Designing a minibinder for methylmalonyl-CoA epimerase

The starting design is a 65-residue minibinder with three helices, and it sits with its third helix against a largely hydrophobic surface of the target. That target is methylmalonyl-CoA epimerase from a candidate division Zixibacteria bacterium.

Target sequence: MEKTIFVPLGTAPGGPGTYPGLRRGGQKGAIRKEGKLEVSDISHIGIAVEDLERAVGAFSDMLGYPPSLTEEVAEQKVKVAMFAAKDDPDSGHIELLAAADDTSPIKKFIEKRGPGLHHLAILVDDIEKKLSEMKAKGFRLIDETPKIGAGGRKIAFVHPASTGGVLLELQQR

Starting binder: RKSAKFYYEQFVKKGEEREVKTEEGLKEVFLELVEYAKDEGDRQGIIYVFIFYFIFLIELRNLNQ

All structures and binding effects described here are computed, not measured.

Along helix 3, binder I46, I47 and F50 cover a patch that includes target F59, M62, L63 and I94. Binder I51, F52, F54 and I58 continue across target V39, I42, I45, L117 and V166. Around these nonpolar contacts, binder K38, Q44 and N62 form hydrogen bonds to the target backbone, while A4 and Y8 in helix 1 lean on target V39. Each mutant is made from the parent, meaning the best design so far.

1. Problem: What does K38->L, in helix 2, do to the design? Solution: Predicted affinity falls sharply, and the parent stays. Binder K38 donates a hydrogen bond to the backbone of target M62, which a leucine side chain cannot do. The model finds no reliable placement for the mutant, so the missing bond is a plausible cause but remains an inference.

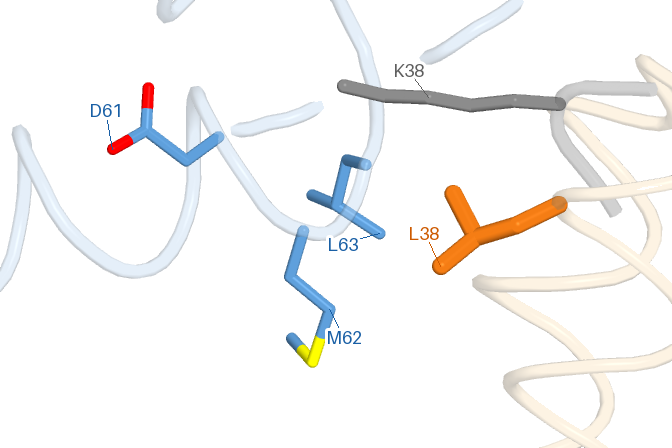
K38->L beside target D61, M62 and L63, with the old side chain in gray, the new one in orange and target residues in blue. Each close-up shows one of several predicted models, with close polar atoms joined by dashes; some don't hold up in repeat predictions, and the text doesn't count them.

2. Problem: How does Q44->M, early in helix 3, fare? Solution: It ranks far worse and is dropped. Binder Q44 rests against target A85 and hydrogen-bonds to the backbone of target G92. Methionine is similar in size but lacks the amide, and the mutant has no convincing bound arrangement. Filling the space beside this target loop is apparently not enough.

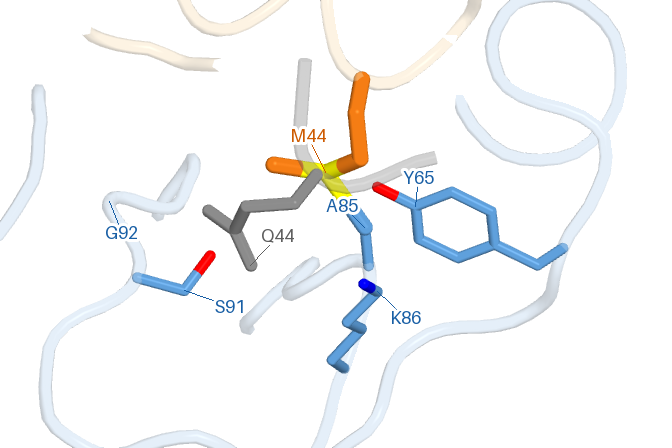
Q44->M with target Y65, A85, K86, S91 and G92.

3. Problem: What follows from V34->L in helix 2? Solution: The modelled interaction gets much weaker, so valine stays. Binder V34 only grazes target M62, and the longer leucine makes fuller contact. However, the binder shifts: its R43 loses a backbone hydrogen bond to target Y65, and its F50 loses contact with target L63. The local gain seems to cost a better fit elsewhere.

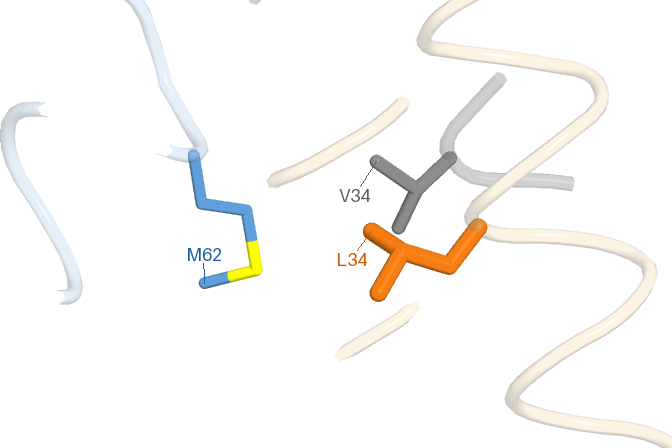
V34->L next to target M62.

4. Problem: How does the model judge N62->Q, near the end of helix 3? Solution: Predicted affinity is essentially unchanged, and the parent is retained. Both amides hydrogen-bond to the backbone of target G164, although the binder moves with the longer glutamine. The site appears to accept either length.

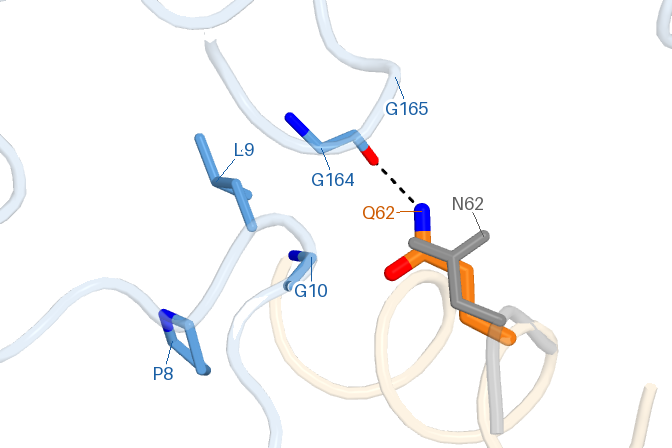
N62->Q among target P8, L9, G10, G164 and G165.

5. Problem: What is the effect of I55->G in helix 3? Solution: The mutant is far less likely to bind, by the model, and is discarded. Binder I55 makes only light contact with target I42 and L120, yet the glycine version cannot be placed with confidence. Those contacts hardly explain so large a loss. Glycine may destabilize the helix that carries most of the interface.

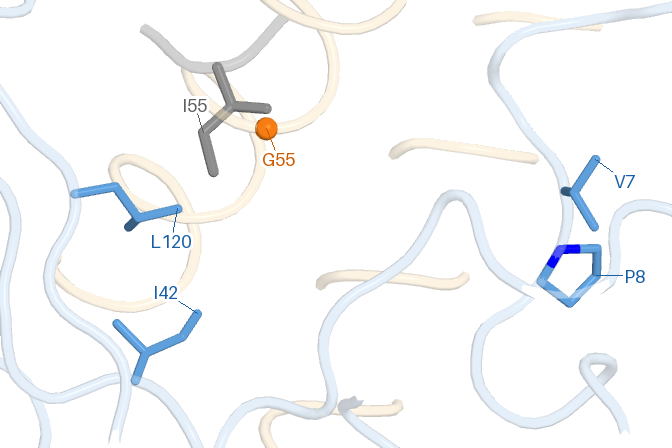
I55->G with target V7, P8, I42 and L120.

6. Problem: Where does R43->W, early in helix 3, leave the design? Solution: It ranks far below the parent, which keeps its arginine. Binder R43 lies against target Y65 and hydrogen-bonds to it through the binder's own backbone. Tryptophan could in principle keep that bond, so its rigid bulk or the lost charge may be the trouble. The mutant's position is too uncertain to tell.

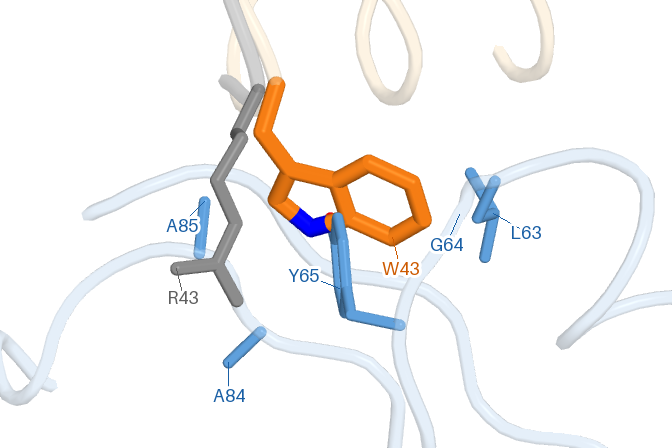
R43->W laid onto the parent's pose, with target L63, G64, Y65, A84 and A85.

7. Problem: What happens with I46->V in helix 3? Solution: Predicted affinity rises, and this mutant becomes the parent. Valine contacts target L63 just as isoleucine does, keeping a branched, nonpolar shape with one carbon fewer. It may fit more comfortably, but the unchanged contacts do not explain the gain.

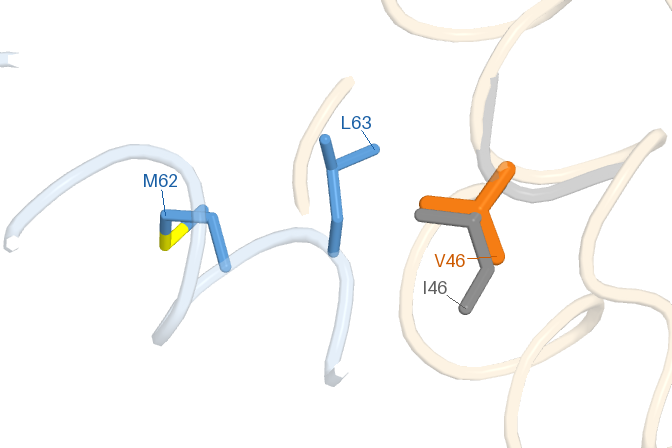
I46->V beside target M62 and L63.

8. Problem: How does the same replacement play out further along the helix, as I51->V? Solution: Predicted affinity decreases steeply, and isoleucine stays. Binder I51 nestles against target I42, I45 and G92, whereas the valine mutant yields no dependable complex. This central site probably needs the full reach of isoleucine, so the same trim can have opposite effects at different positions.

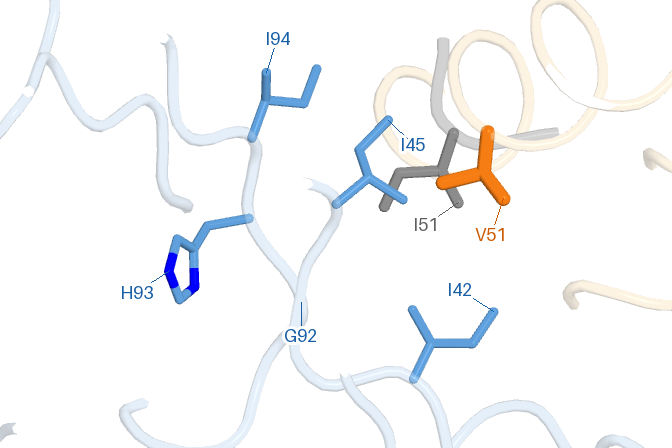
I51->V among target I42, I45, G92, H93 and I94.

9. Problem: What comes of F50->L in the middle of helix 3? Solution: The modelled interaction gets stronger, and L50 joins V46 in the parent. Leucine keeps phenylalanine's contacts with target F59, M62, L63 and I94. Elsewhere, binder V34 now presses against target M62, while binder R43 loses its backbone hydrogen bond to target Y65. The patch seems to need no aromatic ring, and the smaller side chain may let helix 2 settle closer.

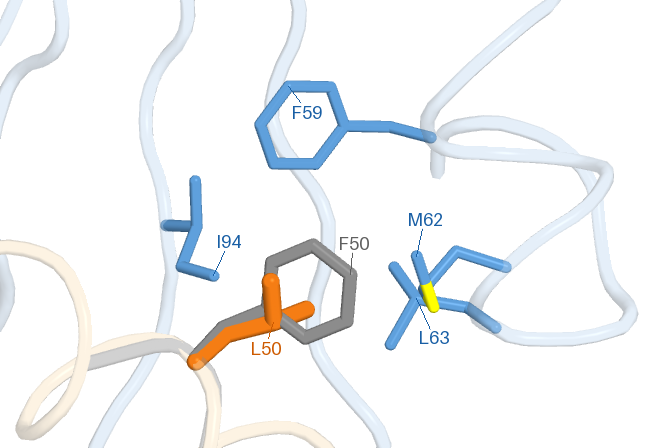
F50->L with target F59, M62, L63 and I94.

10. Problem: How does L60->Y, late in helix 3, compare with the parent? Solution: It ranks worse and is not carried forward. Binder L60 has no consistent contact with the target, while tyrosine reaches target Y19 and P20. The binder also moves, and its V34 comes away from target M62. Reaching this loop may pull the design out of a better overall position.

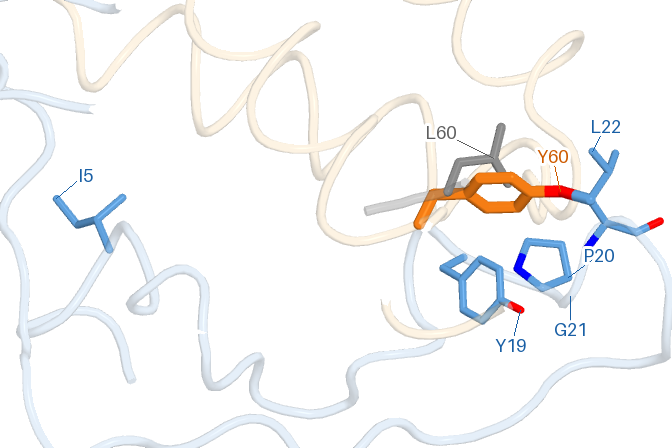
L60->Y near target I5, Y19, P20, G21 and L22.

11. Problem: What does the model make of I51->D? Solution: Binding becomes far less likely, by the model, so the parent stands. No trustworthy complex emerges for the mutant. Aspartate is short and charged, and burying it against target I42 and I45 would strip away its water with little compensation. Together with the valine result, this suggests that the site needs both length and hydrophobicity.

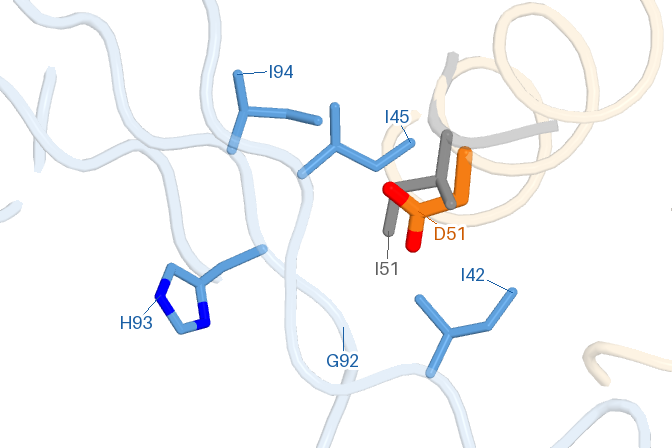
I51->D with target I42, I45, G92, H93 and I94.

12. Problem: What is the result of Y48->F in helix 3? Solution: Predicted affinity falls a long way, and tyrosine is kept. In the parent, binder Y48 merely brushes target G92, yet removing its hydroxyl leaves the binder's placement unresolved. The hydroxyl may have a polar role at the edge of the interface, but the parent's contacts do not account for the loss.

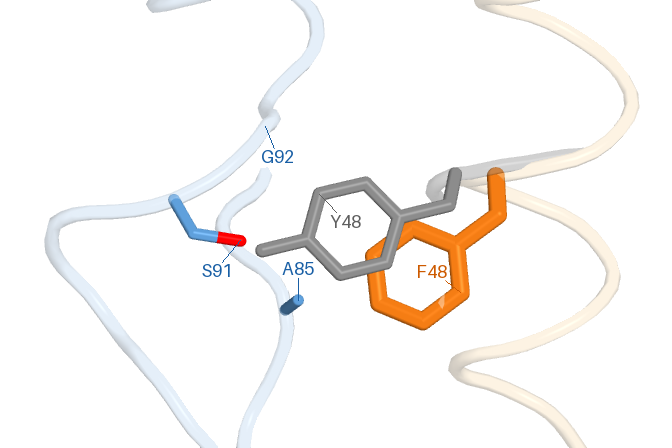
Y48->F beside target A85, S91 and G92.

13. Problem: How does F30->Y, in helix 2, turn out? Solution: The modelled interaction gets weaker, and the replacement is dropped. Binder F30 sits against target M62, which tyrosine scarcely reaches in the shifted complex. New contacts from binder Y48 to target G92 and from binder L63 to target Y19 do not compensate. The added hydroxyl may be a poor match for the nonpolar surroundings of the methionine.

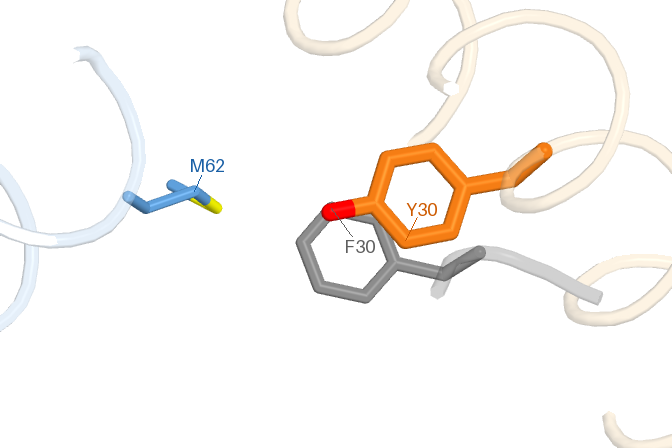
F30->Y next to target M62.

14. Problem: What does I58->H, late in helix 3, change? Solution: Predicted affinity increases, and H58 is carried forward with V46 and L50. In the parent, binder I58 contacts target L117. Histidine keeps that contact and also reaches target V166, as isoleucine does in the starting design. No new hydrogen bond appears, so the benefit may come from how the flat ring fits against these two side chains.

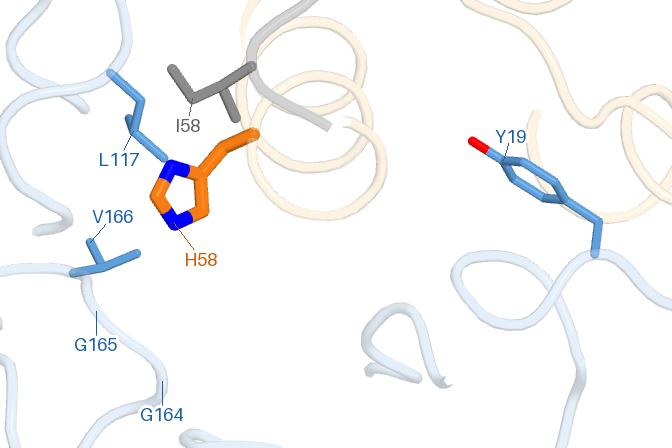
I58->H with target Y19, L117, G164, G165 and V166.

15. Problem: Where does Q44->H rank? Solution: It ranks worse than the parent, so glutamine stays. Histidine touches target A85 and S91 but loses glutamine's hydrogen bond to the backbone of target G92. Binder Y48 now contacts that glycine and bonds to its backbone, without making up the difference. As with methionine, the result suggests that glutamine's amide suits this loop particularly well.

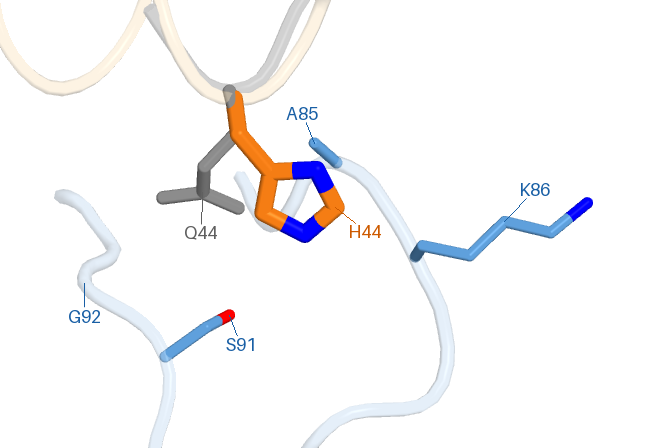
Q44->H among target A85, K86, S91 and G92.

16. Problem: What happens with K21->Q, in the loop after helix 1? Solution: Predicted affinity holds about level, and the parent is unchanged. Binder K21 only skims target G17, and glutamine makes no lasting contact. The charge at this peripheral position appears to matter little.

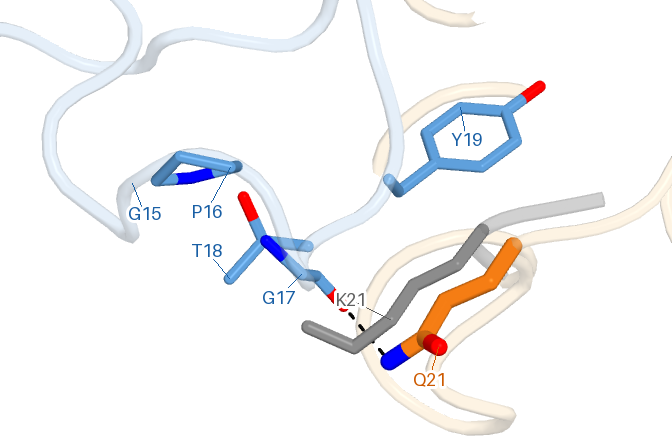
K21->Q near target G15, P16, G17, T18 and Y19.

The best design is I46->V/F50->L/I58->H. It ranks far better than the start, and its interface is predicted with confidence.

Final binder: RKSAKFYYEQFVKKGEEREVKTEEGLKEVFLELVEYAKDEGDRQGVIYVLIFYFIFLHELRNLNQ

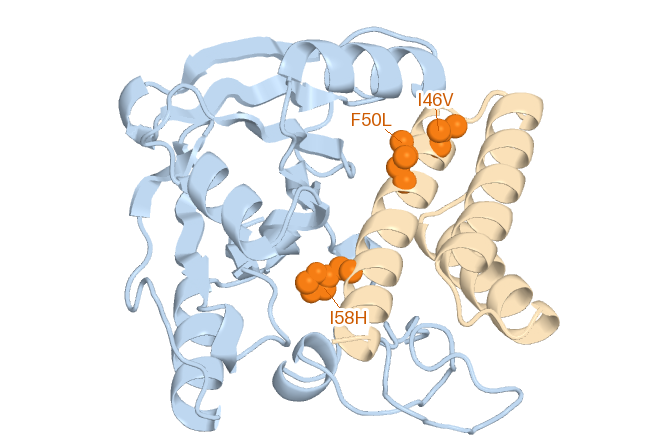
The final complex, with the target in pale blue, the binder in pale orange and side chains that differ from the start as orange spheres.

For this target, the predictions favor a helix with a closely fitted hydrophobic face. Binder V46, I47 and L50 cover the region around target L63 and I94, while binder I51, F54 and I55 gather around target I45. Binder I47 and F54 are never varied, so their importance rests on contacts alone. The model prefers the smaller valine at binder position 46 and leucine at 50, a full-length isoleucine at 51, and histidine at 58 against target L117 and V166. In helix 2, it favors keeping F30 and V34 against target M62.

Around that face, the predictions favor side chains that can hydrogen-bond to the target backbone: lysine at binder position 38, glutamine at 44, and either asparagine or glutamine at 62. They also favor keeping binder R43 and Y48, for less clear reasons. They argue against nonpolar replacements at 38 and 44, a shortened or charged side chain at 51, glycine at 55, and extra bulk at 30, 34 or 60 that moves the binder out of position.